# Reading a nanobody interface on an SCO family protein

A phenylalanine on a helix sits at the heart of this site on an SCO family protein from Planococcaceae, flanked by aspartates and neighboring loops. The binder is a nanobody. All structures and binding effects here are computed, and only experiments could confirm them.

Target sequence: MNRRMMYLLLSSILITGWLIWPGDQSLPVLKTTQPFEMKSVLQEGHYSSHNGKIKIVAFFYTACPDICPFTMSDLSDVQTAVKENPRLKEKVELVSITLDPEEDTAERITQYAEAFQADPWIWHWLKGTAEETDAVTKDYQMQSVKLDDQTIAHSTTLYMVDQQHQIRGMYPMATQSASVNKKQLLEDIQSLLDGS

Starting nanobody: QVQLVESGGGLVQAGDSLRLSCAASGLISGIKNMGWFRQAPGREREFVASIWNNGGTYYGTDSVKGRFAISRDNAKNTMYLQMNSLKPEDTAVYYCAAVVRLDDLETEYYWGQGTQVTVSS

In silico complex, binder last:
Amino acid sequence: MNRRMMYLLLSSILITGWLIWPGDQSLPVLKTTQPFEMKSVLQEGHYSSHNGKIKIVAFFYTACPDICPFTMSDLSDVQTAVKENPRLKEKVELVSITLDPEEDTAERITQYAEAFQADPWIWHWLKGTAEETDAVTKDYQMQSVKLDDQTIAHSTTLYMVDQQHQIRGMYPMATQSASVNKKQLLEDIQSLLDGS
Amino acid sequence: QVQLVESGGGLVQAGDSLRLSCAASGLISGIKNMGWFRQAPGREREFVASIWNNGGTYYGTDSVKGRFAISRDNAKNTMYLQMNSLKPEDTAVYYCAAVVRLDDLETEYYWGQGTQVTVSS
């Protein structure tokens, strides 16, 4: 093997290695969750999470004193962006799950969802049994017990869940001074779609 | 820039009614919804009621829903909170808030300075 052929082989190996080397990109898998089914409030019948869609999952309760209305207002903007983007509207959904199914009647949830202009085809509002709710909230808890007030903080976190039920992102809900980072949510959705 | 100015607070007795007003001015075309929050001494600020541009309303608890009514006069750019059957536990500073869309994906929150409601037993 002459010296020029060796340099060409070595440079080809280096270029190939650089091209296939994993770089900064795709969202990490934070946790794998289980598929679930729950009663949908805005539509008759049951919601199944095993539906091939990317999900933005929010836990709520209608008596939320502070940040839930702001978060839901921001999620209404995300819903609009999903509906208006042909790439997203068949592949992405929003899912809101009450943490308090005994106190949150279907009527209260319906009024709450309507205040935020929820489109039931894109934004599912779920009321499980106590057992179903406990199972999903336990499955979505990434933090341990030193988060006793952080169990409440799970109600202040948005989850991005891919088509394989993997949590790929966690995002703060709104505060009195800061909105949901809707741009980041939509960019991360695009990343998941590009990687699928 | 949106400015919110509350008015209509005061001292009343249990069972009385009050109507709070929130006048919005400035770049108000971006307002998506408006709402009322309240903060009692030593407590965290809590949601009371909201109203969307399409007239949709939401109330924080059943007790508030049965006694309070939120409304909006678009011609005056003013939101109202009619508070009936007032109770001592309704004593708080009441804040007007607006959710303002700056563009398709950016939102800012604006707050008034608050108006005191005191309900004596």

Residues are numbered sequentially along each chain, without an antibody numbering scheme. That phenylalanine is the target's F70, initially touched by nanobody residues F37, V99, Y109 and W111. Every substitution is in the nanobody, and each mutant is built from and compared with the best design so far.

## 1. L105S

What does L105S do in CDR3? It is predicted to impair binding severely, leaving no reliable model of the complex. Leucine rests against the target's K183 and L186, while its backbone hydrogen-bonds to K182. Small, polar serine probably cannot replace that nonpolar packing.

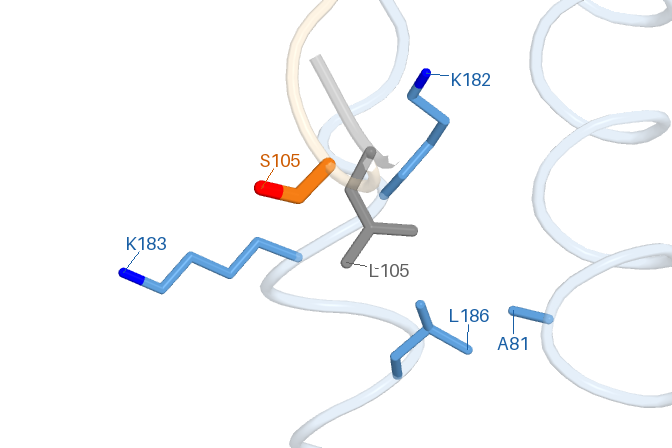
L105S near target residues K182, K183 and L186, with the old side chain gray, the new one orange and the target blue. Each close-up shows one of several predicted models, with close polar atoms joined by dashes; the text goes by what most predictions agree on, which may be fewer bonds.

## 2. W52V + A97F

How do W52V in CDR2 and A97F in CDR3 fare together? They give a predicted gain and are carried forward. Tryptophan covers the target's S73, A115, F116 and Q117, whereas valine reaches only A115. Phenylalanine, however, packs against target F70, where alanine has no stable contact. This aromatic pairing may outweigh the lost surface, though neither substitution is tested alone.

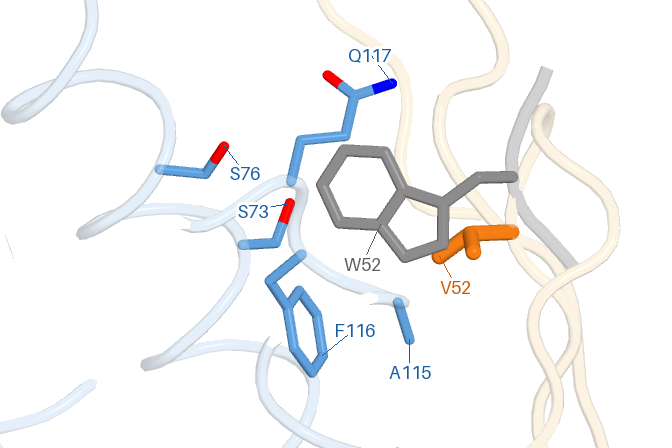
W52V beside target residues S73, A115, F116 and Q117.

## 3. Y58F

What happens when Y58F removes a hydroxyl from CDR2? Predicted binding is essentially unchanged, so tyrosine stays. Both rings lie against the target's P69, Y112 and F116, and phenylalanine adds A115. The hydroxyl appears dispensable on this largely nonpolar patch.

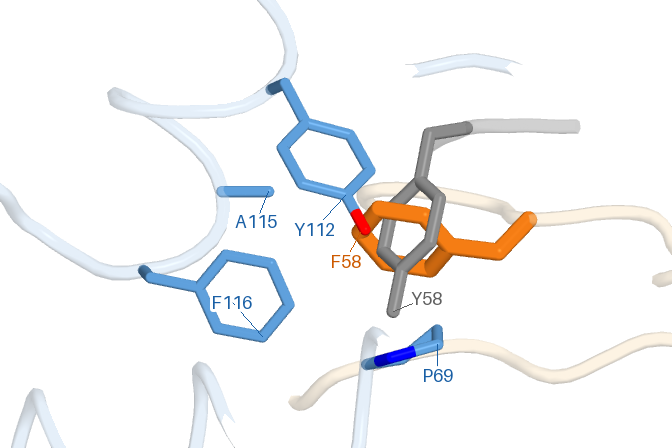
Y58F among target residues P69, Y112, A115 and F116.

## 4. N54L

How does CDR2 respond to N54L? The result is a predicted loss. Asparagine only grazes the target's E114 and Q117, while leucine packs against Q117. Elsewhere, hydrogen bonds from nanobody K32 to target S73 and from nanobody Y109 to target D74 disappear. A wholly nonpolar side chain may suit this polar edge poorly.

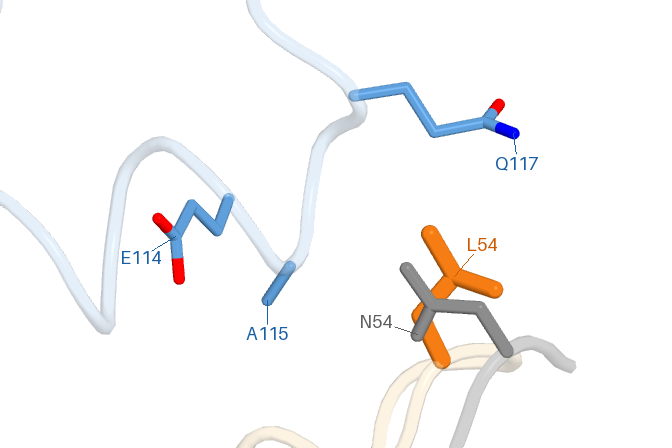
N54L near target residues E114, A115 and Q117.

## 5. G56Q

What follows from G56Q in CDR2? Binding is predicted to suffer badly, and no dependable pose emerges. Glycine merely brushes the target's A115, so lost contacts explain little. Glutamine might crowd the interface or disfavor a backbone shape that glycine allows.

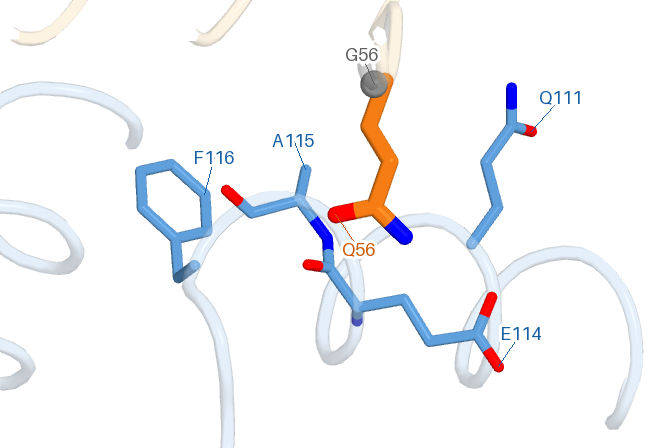
G56Q laid onto the earlier design's pose, near target residues Q111, E114, A115 and F116.

## 6. T107N + Y109L

What is the effect of T107N + Y109L in CDR3? The predicted loss is large, with no trustworthy placement on the target. Threonine hydrogen-bonds to target K182, while tyrosine packs against F70 and the Q176–S179 loop and hydrogen-bonds to D74. Leucine lacks both ring and hydroxyl, and asparagine changes the polar group's reach, so either could be responsible.

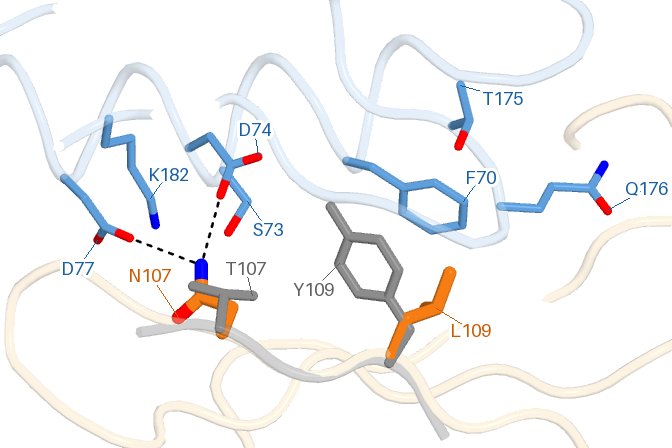
T107N + Y109L near target residues F70, D74, Q176 and K182.

## 7. G56D + Y58M

How does G56D + Y58M play out in CDR2? The pair is predicted to impair binding. Aspartate just brushes the target's E114, bringing like charges together. Methionine keeps tyrosine's contacts with target Y112 and F116 but loses P69, and nanobody V52 leaves target A115. Repulsion and thinner packing are both plausible causes.

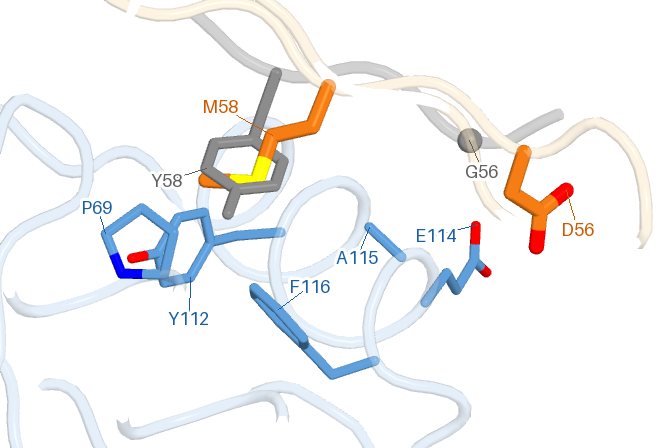
G56D + Y58M beside target residues P69, Y112, E114 and F116.

## 8. Y58F + Y109R

What comes of pairing Y58F with Y109R? A predicted loss follows. Arginine still touches the target's F70 and Q176 and hydrogen-bonds to the T175 and Q176 backbone, but gives up tyrosine's packing along S177–S179 and its bond to D74. F58 trades target P69 for A115. Since Y58F alone is neutral, arginine is the likelier cause.

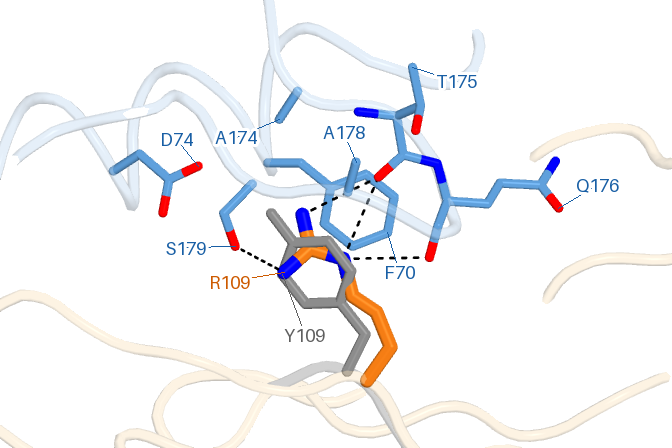
Y109R near target residues F70, D74, T175 and Q176.

## 9. N54T + T107S

Where does N54T + T107S leave the design? Together they are predicted to impair binding. T54 forms a hydrogen bond to the target's Q117, which asparagine scarcely reaches, and S107 preserves threonine's bond to target K182. These contacts do not explain the loss.

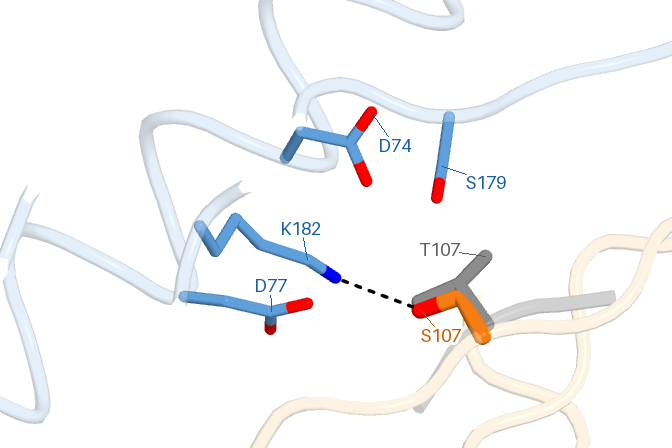
T107S near target residues D74, D77, S179 and K182.

## 10. T107R

What does T107R do in CDR3? It brings a large predicted loss, and the complex can no longer be modelled with confidence. Threonine offers a compact hydrogen-bond partner to the target's K182. Despite nearby target aspartates, arginine may be too long, and it puts a positive charge near that lysine.

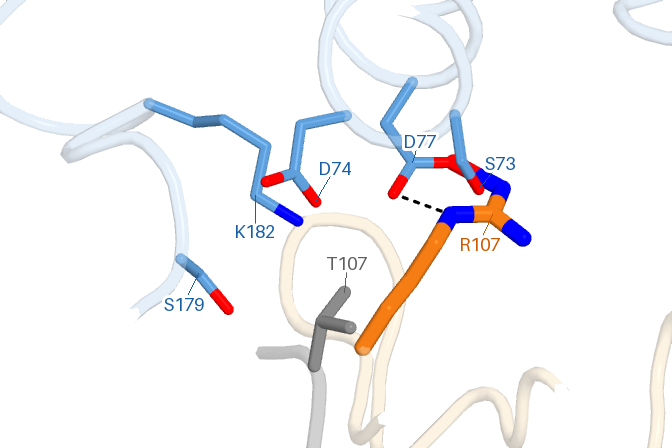
T107R among target residues D74, D77, S179 and K182.

## 11. Y58F + Y109W

How does Y58F + Y109W compare? This mutant is predicted to impair binding. F58 retains tyrosine's packing, while W109 keeps the target's F70 and Q176 but loses S177–S179 and the bond to D74. Nanobody F47 also loses its hold on target P65 and P69. With Y58F neutral alone, the bulkier ring at 109 probably fits less well.

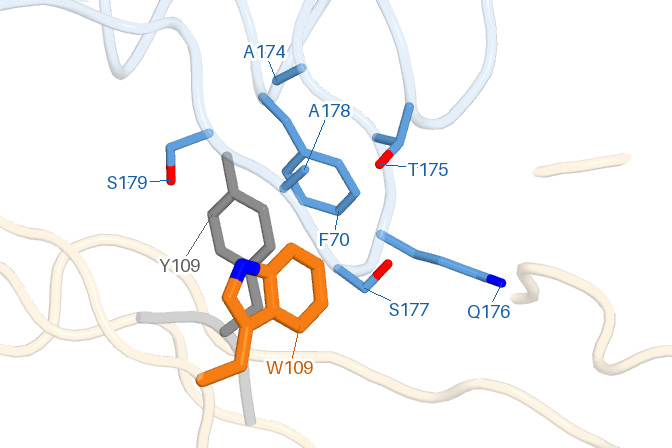
Y109W beside target F70 and the A174–S179 loop.

## 12. Y58D + F97P

What results from Y58D + F97P? The predicted loss is severe, and no convincing pose remains. The nanobody gives up one ring against the target's P69, Y112 and F116 and another against F70. Aspartate brings charge to a nonpolar patch, and proline may distort the base of CDR3, but their effects cannot be separated.

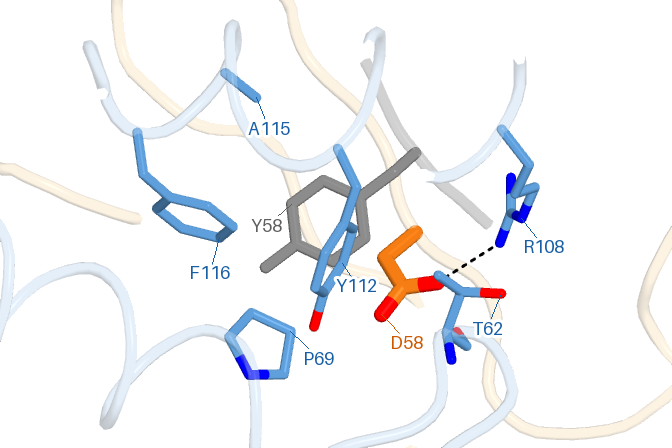
Y58D near target residues P69, Y112, A115 and F116.

## 13. L105E + Y109E

How does CDR3 take L105E + Y109E? Binding is predicted to deteriorate sharply, with the nanobody's position left uncertain. Glutamates replace the leucine against target L186 and the tyrosine against target F70. Both probably pack poorly there, and E109 could also repel the target's D74.

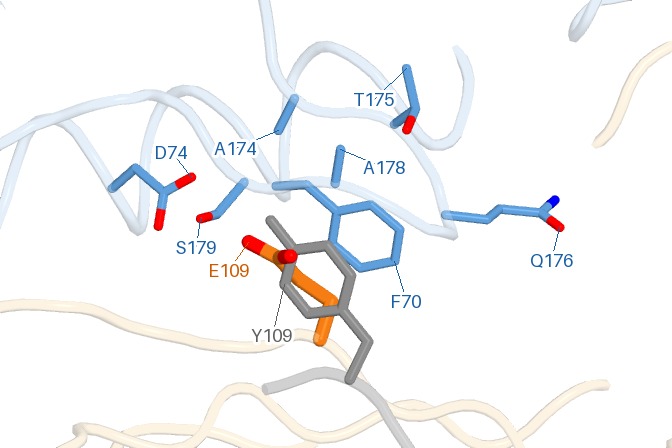
Y109E near target residues F70, D74, Q176 and S179.

## 14. N33I

What does N33I change in CDR1? It is predicted to improve binding greatly and joins the best design so far. Asparagine hardly touches the target's S73, whereas isoleucine packs against both S73 and F70. Nanobody V52 gains target F116, and F47 gains D66 and I67. Fuller nonpolar packing appears to outweigh the hydrogen bonds that nanobody K32 loses to S73.

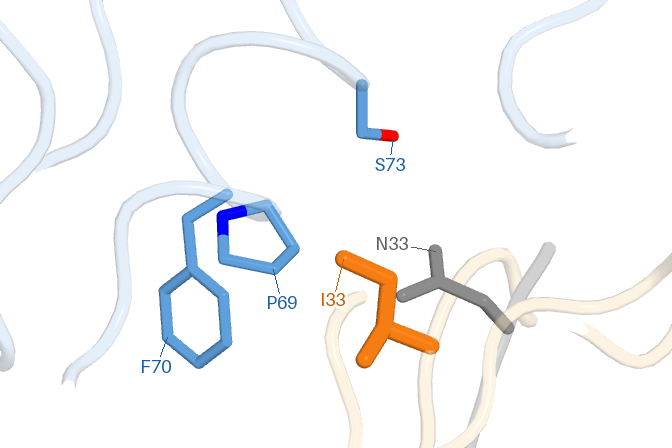
N33I beside target residues P69, F70 and S73.

## 15. R101N

What is the consequence of R101N in CDR3? It yields a predicted loss. Arginine's salt bridge with the target's D77 gives way to hydrogen bonds with D77 and K182, which seem a poor substitute for paired charges. Nanobody K32 gains a salt bridge with target D74 but also approaches the like-charged K182.

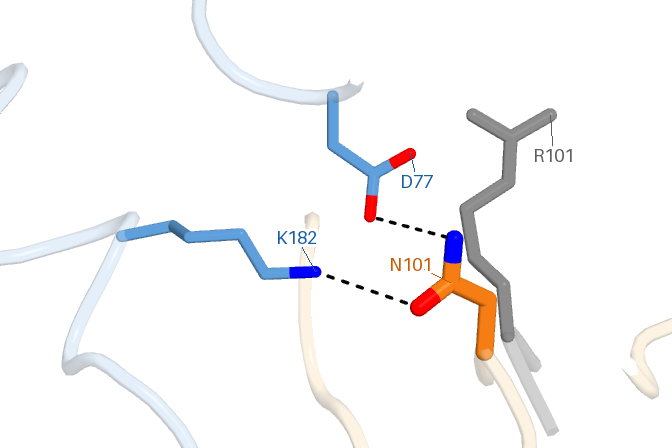
R101N near target residues D77 and K182.

## 16. T107Y

How does T107Y fare? It is predicted to impair binding heavily, leaving no credible pose. Threonine now packs against the target's S179 as well as hydrogen-bonding to K182. Tyrosine also has a hydroxyl, but its ring is probably too large for this space.

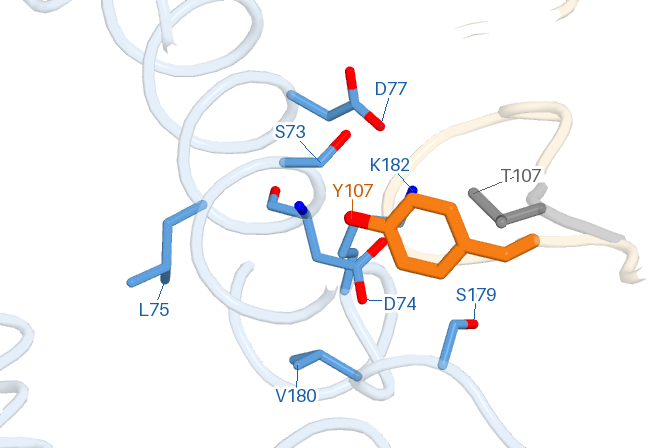
T107Y laid onto the earlier design's pose, among target residues D74, D77, S179 and K182.

## 17. N54T

What does N54T do by itself? It gives a predicted gain and is kept. Asparagine now hydrogen-bonds to the backbone of the target's E114 and A115 and packs against A115. Threonine gives up the E114 bond, keeps both A115 contacts and adds packing against Q117, perhaps because it combines a hydroxyl with a methyl. This casts suspicion on T107S in mutant 9, although that design also lacks I33.

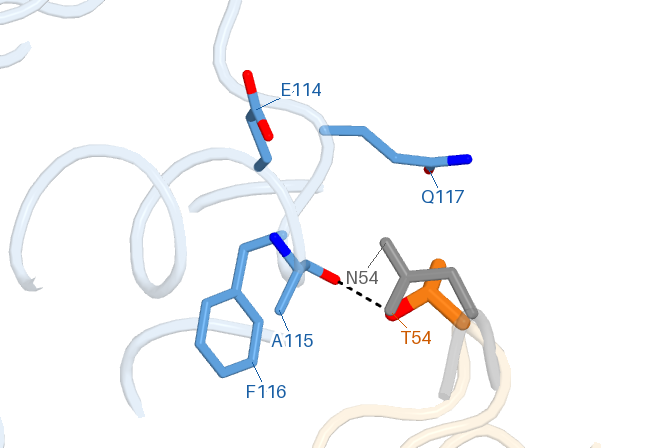
N54T beside target residues E114, A115, F116 and Q117.

## 18. T107P

What happens with T107P? The outcome is a large predicted loss, without a reliable bound structure. Proline has no hydroxyl to replace threonine's bond to the target's K182, and its rigid backbone may disturb CDR3 beside target S179.

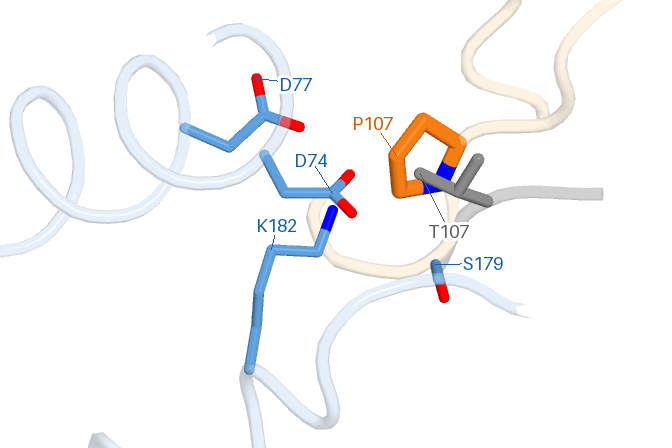
T107P near target residues D74, D77, S179 and K182.

## What this target wants

The best design overall carries N33I + W52V + N54T + A97F. It has a confidently modelled interface and is predicted to bind far better than the starting nanobody.

Final nanobody: QVQLVESGGGLVQAGDSLRLSCAASGLISGIKIMGWFRQAPGREREFVASIVNTGGTYYGTDSVKGRFAISRDNAKNTMYLQMNSLKPEDTAVYYCFAVVRLDDLETEYYWGQGTQVTVSS

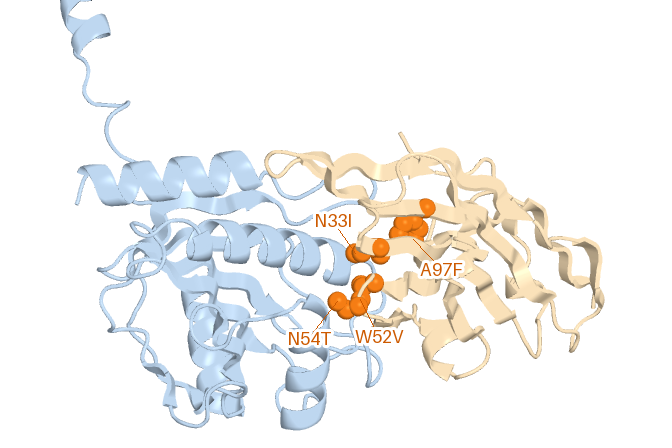
The final complex, with the target pale blue, the nanobody pale orange and side chains that differ from the start as orange spheres.

The predictions favor nonpolar packing around the target's F70, supplied by nanobody I33, F97, V99 and Y109. At 109 they favor tyrosine, which also follows the target's Q176–S179 loop and, in the final model, hydrogen-bonds to its backbone.

Around this core, they favor an aromatic ring at nanobody position 58 against target P69, Y112 and F116, with valine at 52 and threonine at 54 beside the target's A115–Q117 stretch. In CDR3, they favor arginine at 101 for target D77, leucine at 105 for L186, and compact threonine at 107 for S179 and K182.

They argue against polar replacements at 105, leucine at 54, removing the charge at 101, and bulk or proline at 107. Every mutant that replaces G56 or Y109 also shows a predicted loss, though most of these carry a second substitution.